Target, an antibiotic biosynthesis monooxygenase from Flavobacterium: MKHLLIIHEVEDYKAWKKIFDNASTIRKEAGEISFQIFKYENEPNKIVHFSLWNDIENAKQFFNSPKLVQIRADAGVKSPDFIYLDLLESGIL

Starting design, an 85-residue minibinder: SEFSRIAERMAREAERAAENFDEKDRRRVKRIVREIRRLLKELEKAGEKEKRKIRRRIRKLLWRLIEIITVYDPELAFMLAFMLS

A model of the two together, with the target as the first chain:
Amino acid sequence: MKHLLIIHEVEDYKAWKKIFDNASTIRKEAGEISFQIFKYENEPNKIVHFSLWNDIENAKQFFNSPKLVQIRADAGVKSPDFIYLDLLESGIL
Amino acid sequence: SEFSRIAERMAREAERAAENFDEKDRRRVKRIVREIRRLLKELEKAGEKEKRKIRRRIRKLLWRLIEIITVYDPELAFMLAFMLS
């Protein structure tokens, strides 16, 4: 199991959240187990998607679909930063 | 510019996807794409102050396209939203 961290700027959170929610089934099928959505304290459009995945290779394939890769390449856009994290410790104080 | 390439590519993807939409939504997509392309031509000629206003209008239209697409293809809509982030 691995965590995925995505930080990106979203001008209209309400519009983005609708799209995000509509993708819940396909993310679950791809291996997303759970998620947390945050915003920066003083930057309301800076959104953090922190998620737990059963198999991170499925997440990589999901976000690197041939169609999306081609769209980004044709537009000259670099991929968003997908930060894959290994859990070292969790706790409750 | 990078923005103009993104906007044109997204408009093209929306047109392609819309071939399979209901007639009402297909017509909405075509109208929105036509307006985006018109604004992209204006963007080429604009001064820097106007460019910022025009880009803001184009982004709003791109979000309208994504909101239509999500009804038919949630995966495509989700992926296109990253291009506007």

Every structure and binding outcome described here is a computational prediction, not a measurement.

## Variant 1: K30E

K30E performs about the same as the starting design in silico, so the start remains the incumbent. Binder position 30 lies in helix 2, and neither lysine nor glutamate keeps a steady contact with the target there. The charge reversal is probably too remote to matter.

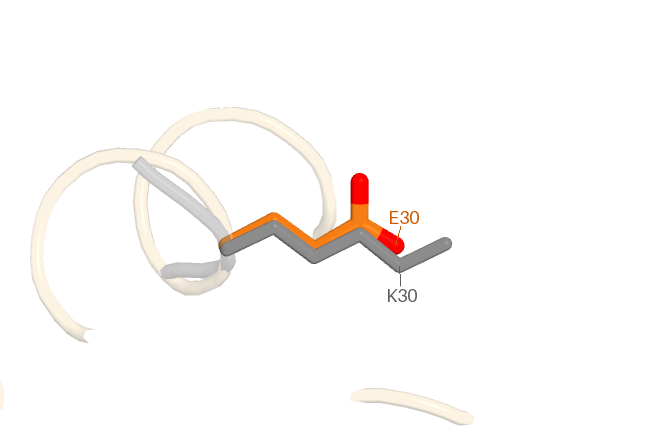
K30E, with no target residue near enough to draw; close-ups show the old side chain in gray, the new one in orange and target residues in blue. Here and below, any dashes link polar atoms that lie close in one sampled model; a bond that most other predictions lack is treated as absent in the text.

## Variant 2: E67Q

With E67Q, the design ties the incumbent in silico, and the mutation is not kept. In binder helix 3, Glu67 only grazes target Ala15 and Ile19, while the neutral Gln67 rests against Ala15. Binder Trp63 trades target Ala15 for Glu11 and Ile19, and binder Glu75 loses target Phe62. The negative charge appears dispensable.

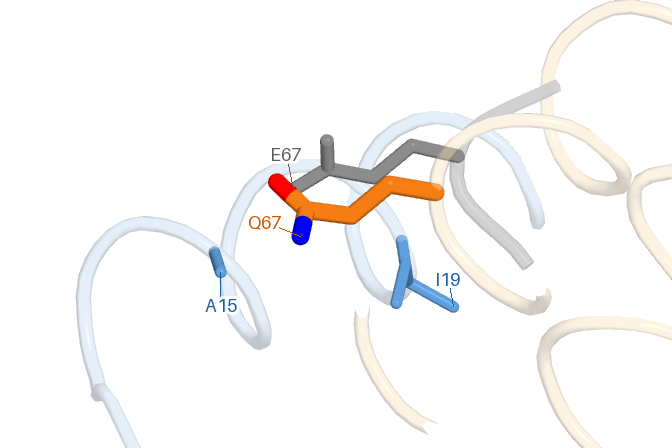
E67Q beside target Ala15 and Ile19.

## Variant 3: A77I

A77I underperforms by a wide margin in silico and is dropped. Ala77, in binder helix 4, just brushes target Ile19; with isoleucine, the prediction finds no reliable binding arrangement. An alanine with so little contact may still matter because it is small, letting the helix lie close to the target or to the rest of the binder.

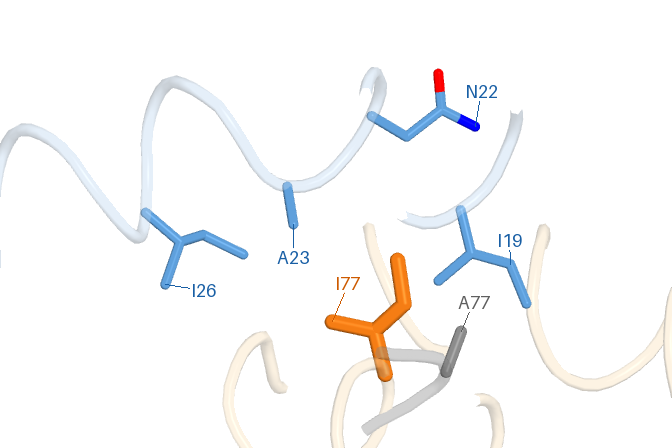
A77I with target Ile19, Asn22, Ala23 and Ile26.

## Variant 4: F78Q

The F78Q variant falls far below the incumbent in silico and is discarded. Phe78, on binder helix 4, nestles among target Phe20, Ala23, Arg27, Phe62 and Phe63. With glutamine, the complex cannot be modelled confidently. A flexible polar amide is presumably a poor substitute for a flat ring in this largely aromatic pocket.

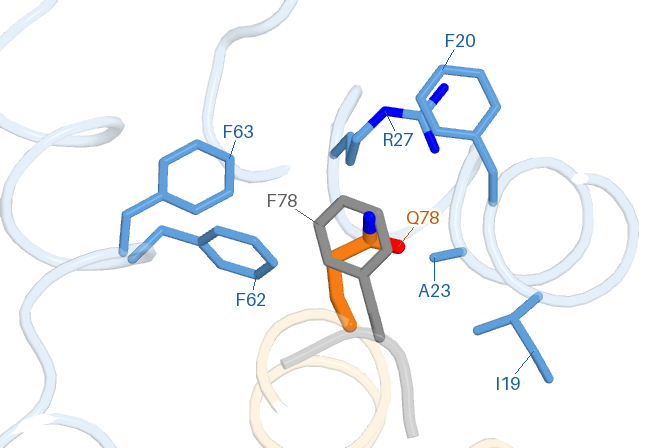
F78Q among target Ile19, Phe20, Ala23, Arg27, Phe62 and Phe63.

## Variant 5: F78Y

F78Y greatly outperforms the incumbent in silico and takes its place. Binder Tyr78 packs against the same target residues as the phenylalanine: Phe20, Ala23, Arg27, Phe62 and Phe63. Unlike glutamine, tyrosine preserves the ring. Its hydroxyl might suit a polar edge of the pocket, but no new hydrogen bond is seen, and the contacts do not explain the gain.

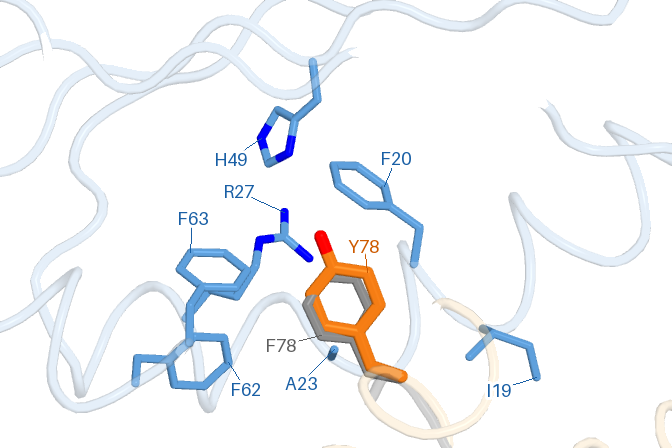
F78Y among target Ile19, Phe20, Ala23, Arg27, His49, Phe62 and Phe63.

## Variant 6: R5A

In silico, R5A underperforms the new incumbent, so arginine stays. Arg5, in binder helix 1, lies against target Ala75 and hydrogen-bonds to its backbone. Alanine retains the packing but has no side-chain donor. The lost bond, which may help hold helix 1 in place, is the likely cost.

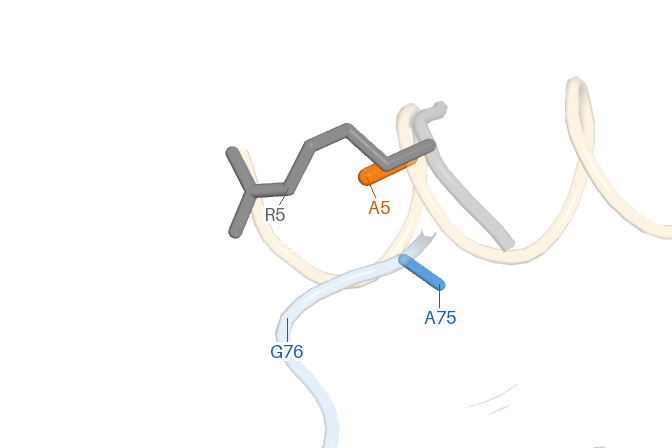
R5A next to target Ala75 and Gly76.

## Variant 7: A77V

A77V is rejected after underperforming heavily in silico. The light touch of binder Ala77 on target Ile19 again gives way to an uncertain placement of the binder. Valine is smaller than isoleucine, but both branch at the beta carbon and are less favorable in a helix than alanine. Crowding, helix strain or both could account for these results.

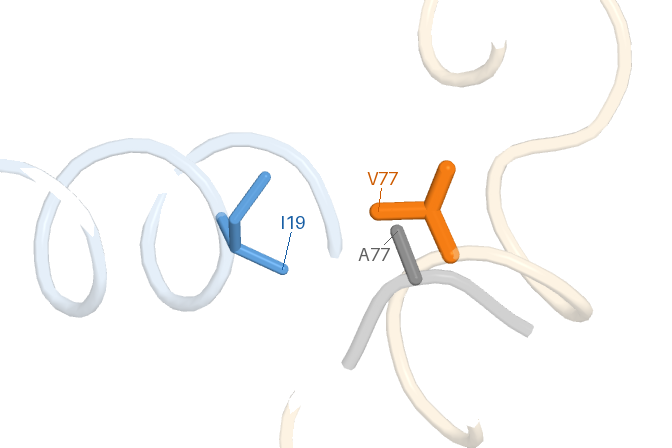
A77V near target Ile19.

## Variant 8: I36V

I36V leaves in silico performance essentially unchanged, and the incumbent stands. Neither isoleucine nor valine at this position in binder helix 2 makes a lasting target contact. The binder seems to absorb the loss of a methyl group away from the interface.

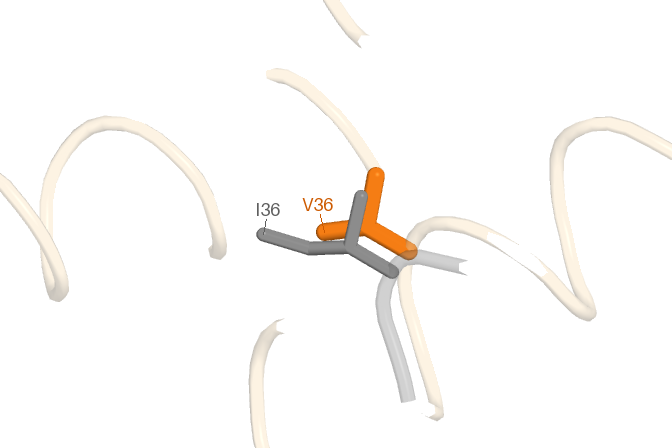
I36V, with no target residue close enough to be shown.

## Variant 9: A81K

The design carrying A81K underperforms severely in silico and is set aside. Ala81, in binder helix 4, makes only glancing contact with target Ile19, and the lysine variant yields no dependable model of the complex. A long, charged side chain probably finds neither room nor enough water beside this hydrophobic stretch of the target.

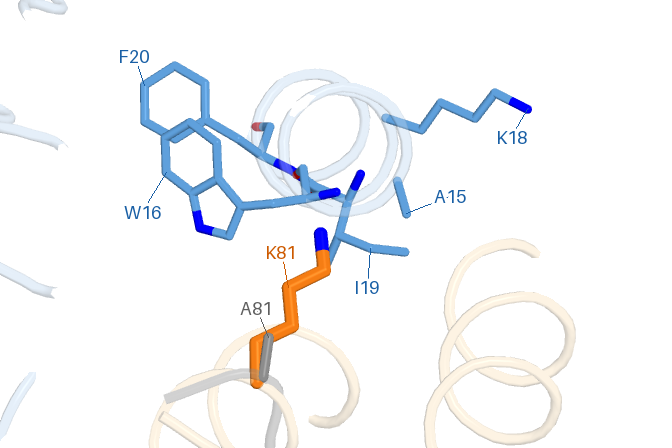
A81K, laid onto the earlier design's pose, with target Ala15, Trp16, Lys18, Ile19 and Phe20.

## Variant 10: M79V

M79V fares far worse than the incumbent in silico and is not adopted. From binder helix 4, Met79 reaches target Phe62, Phe63 and Leu68; valine reaches only Leu68. Binder Arg5 also stops packing against target Ala75. Methionine's long, flexible, nonpolar chain seems to fit against the aromatic rings in a way that a short, branched one cannot.

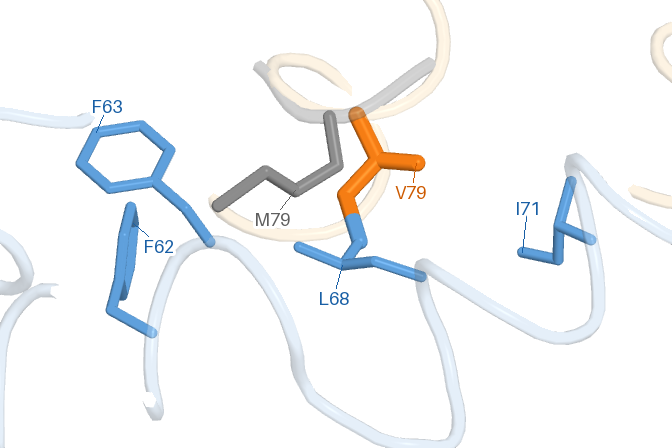
M79V with target Phe62, Phe63, Leu68 and Ile71.

## Variant 11: Y78S

Y78S underperforms drastically in silico, and tyrosine is retained. Binder Tyr78 fills the pocket of target Phe20, Ala23, Arg27, Phe62 and Phe63, whereas serine gives no trustworthy docked structure. Serine offers a hydroxyl without a ring. Together with the glutamine result, this suggests that aromatic bulk is the basic requirement here.

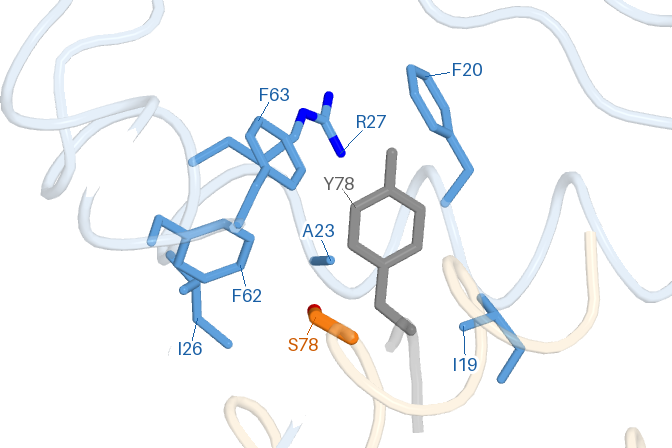
Y78S among target Ile19, Phe20, Ala23, Ile26, Arg27, Phe62 and Phe63.

## Variant 12: I66L

I66L outperforms the incumbent in silico and is carried forward alongside F78Y. Both isomers pack against target Ile19 from binder helix 3, so the contact changes lie with the neighbors. Binder Trp63 gains target Asp12 and Ile19, and binder Glu67 settles against target Ala15. Leucine branches farther from the backbone and favors helices more than isoleucine does, which may let helix 3 sit more snugly.

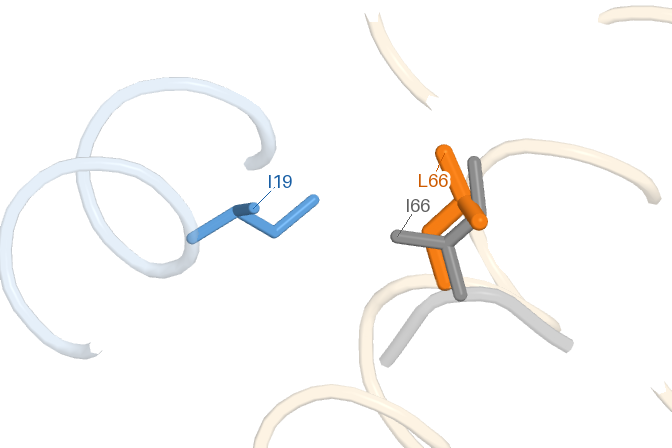
I66L against target Ile19.

## Variant 13: M79R

Against the updated incumbent, M79R underperforms in silico and is dropped. Binder Arg79 keeps methionine's contact with target Leu68 and forms hydrogen bonds to Ser65 and the backbone of Phe62, but gives up the packing on Phe62 and Phe63. Binder Glu75 also loses target Phe62, and binder Ser85 loses its hydrogen bond to the backbone of target Glu9. As with valine, leaving the rings appears costly, and the new polar bonds do not make up for it.

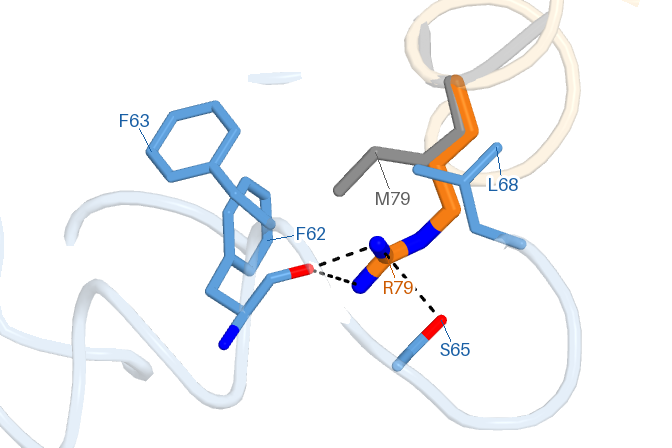
M79R with target Phe62, Phe63, Ser65 and Leu68.

## Variant 14: E2R

E2R comes out level with the incumbent in silico and is not taken up. At the start of binder helix 1, Glu2 skims target Ala75, Gly76 and Val77, and arginine skims only Ala75 and Gly76. Elsewhere, binder Arg16 comes near the like-charged target Lys67, with no evident net penalty. Position 2 seems too peripheral for its charge to count.

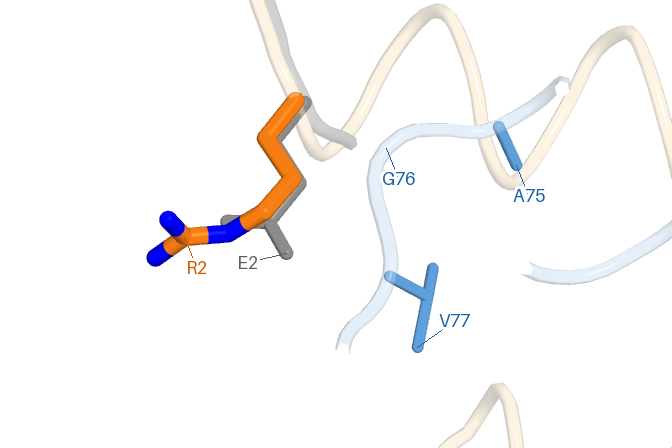
E2R near target Ala75, Gly76 and Val77.

## Variant 15: E67L

The E67L variant neither outperforms nor underperforms in silico, so glutamate remains. In the current incumbent, binder Glu67 packs against target Ala15 and forms a salt bridge with Lys18. Leucine replaces that bridge with nonpolar contact across Ala15, Lys18 and Ile19, while binder Tyr78 loses target Ile19. Since glutamine was also tolerated, this position appears to accept charged, polar or hydrophobic side chains of similar length.

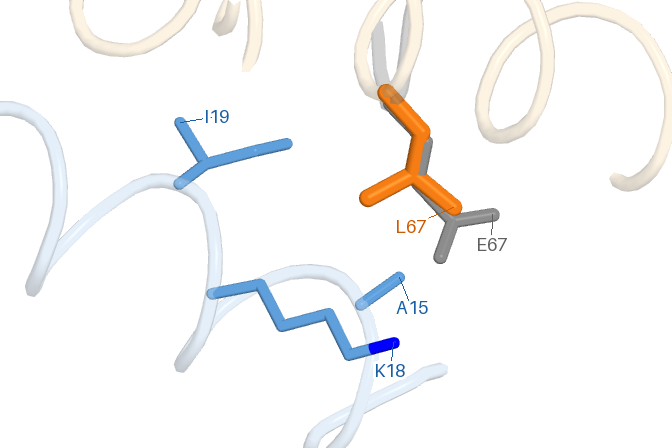
E67L beside target Ala15, Lys18 and Ile19.

## Variant 16: I6D

I6D underperforms in silico, leaving the incumbent in place. Binder Ile6, in helix 1, packs against target Val77, whereas aspartate hardly reaches Val77 or Ala75. Binder Arg5 loses its hydrogen bond to the target Ala75 backbone, and binder Glu75 loses target Phe62. A new salt bridge between binder Asp73 and target Lys67 does not compensate. Placing a short, charged group by a nonpolar patch probably loosens helix 1.

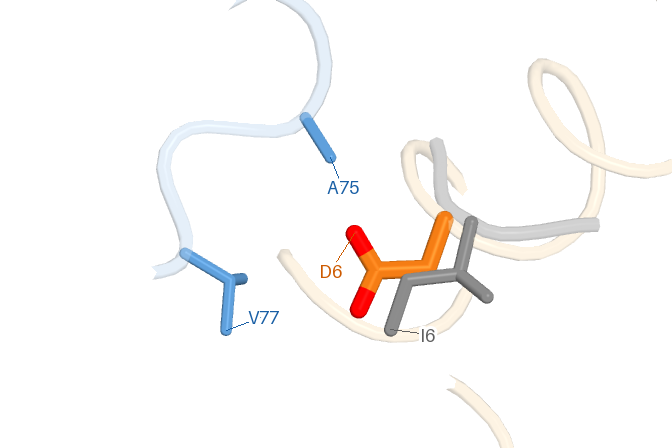
I6D next to target Ala75 and Val77.

## Variant 17: F82W

With F82W, the design underperforms in silico, and phenylalanine is kept. Binder Phe82, in helix 4, contacts target Ile6, His8, Phe63, Pro80 and the target's own Phe82. Tryptophan holds on to Ile6 and His8 but exchanges the rest for Trp16 and His49. Binder Glu75 and Met79 lose target Phe62 and Phe63, respectively, and binder Ser85 loses its bond to the target Glu9 backbone. The larger ring seems to fit only in a different position, disturbing its neighbors along the helix.

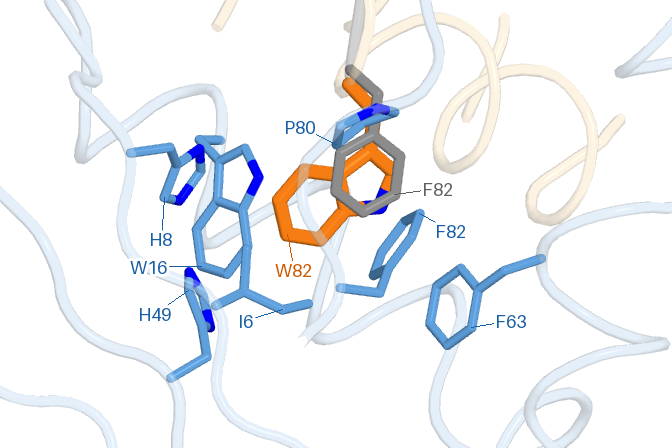
F82W among target Ile6, His8, Trp16, His49, Phe63, Pro80 and Phe82.

## Variant 18: T70D

T70D is passed over, as it underperforms the incumbent in silico. Thr70, in binder helix 3, packs against target Ile19 and hydrogen-bonds to Asn22. Aspartate keeps both interactions and adds packing on Asn22, so the local contacts do not explain the decline. Binder Glu67 does lose target Ala15, and binder Glu75 loses target Phe62. Partly burying a charge beside Ile19 may also carry a cost that neutral threonine avoids.

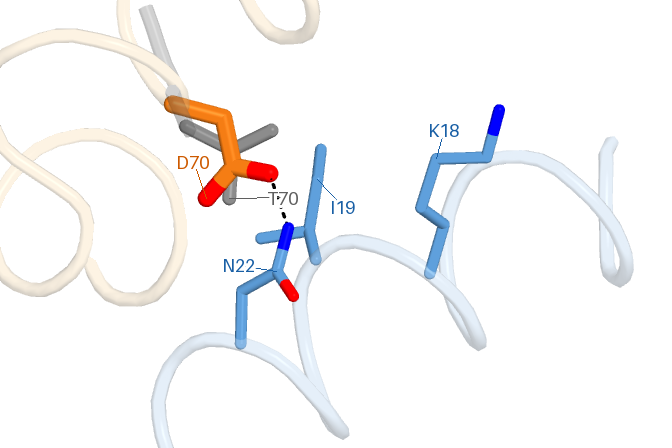
T70D with target Lys18, Ile19 and Asn22.

## Variant 19: A81N

A81N also underperforms in silico and is not kept. In this incumbent, binder Ala81 lightly touches target Trp16. Asparagine hydrogen-bonds to that tryptophan, and binder Thr70 gains packing on target Asn22, yet these additions bring no net benefit. As with lysine, though less severely, a larger and more polar side chain seems ill suited to a tight, nonpolar spot.

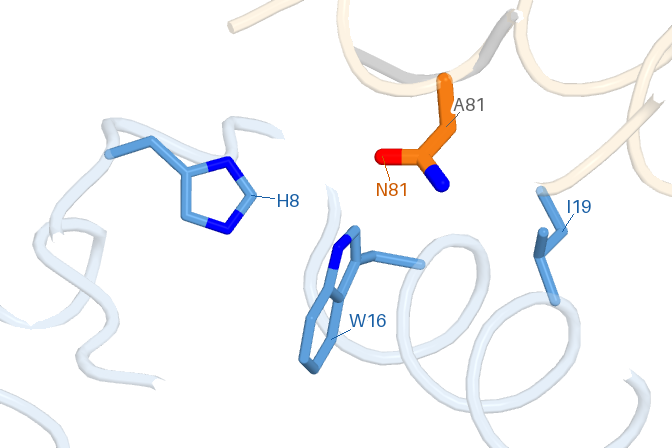
A81N near target His8, Trp16 and Ile19.

## The resulting design and what the target favors

The best design overall carries F78Y and I66L. It far outperforms the start in silico, and its interface is predicted with confidence.

Final sequence: SEFSRIAERMAREAERAAENFDEKDRRRVKRIVREIRRLLKELEKAGEKEKRKIRRRIRKLLWRLLEIITVYDPELAYMLAFMLS

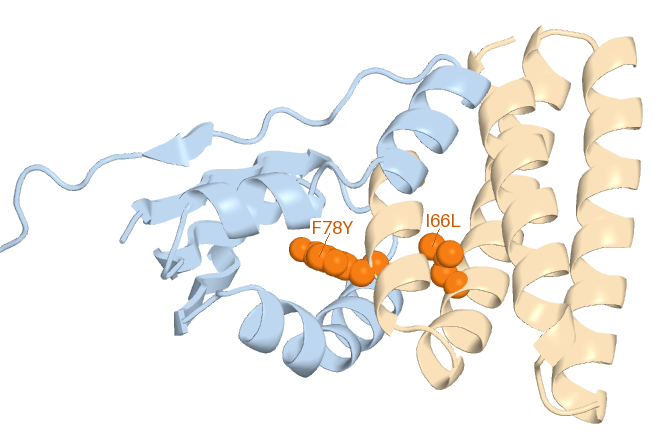
The final complex, with the target in pale blue, the binder in pale orange and the side chains that differ from the start as orange spheres.

The predictions favor an interface centered on binder helix 4. Position 78 needs an aromatic ring for the pocket around target Phe20, Phe62 and Phe63, with tyrosine the best of those tried. Position 79 favors a long, nonpolar methionine against target Phe62, Phe63 and Leu68. At position 82, phenylalanine suits the site by target Ile6 and His8 better than tryptophan. Positions 77 and 81 do best as alanine.

On binder helix 3, the models prefer leucine at 66 against target Ile19 and neutral threonine at 70 by target Ile19 and Asn22. Binder Trp63 lies across target Ala15, Trp16 and Ile19, though it is never varied. On helix 1, they favor Arg5 bonding to the target Ala75 backbone and a hydrophobic Ile6 against target Val77. Binder positions 2, 30, 36 and 67 tolerate the mutations tried.

Predicted binding suffers when the small alanines are enlarged, the ring at 78 is removed, or charge is placed against nonpolar patches. An added hydrogen bond or salt bridge is no guarantee of improvement: in these models, the target favors close, well-shaped hydrophobic packing.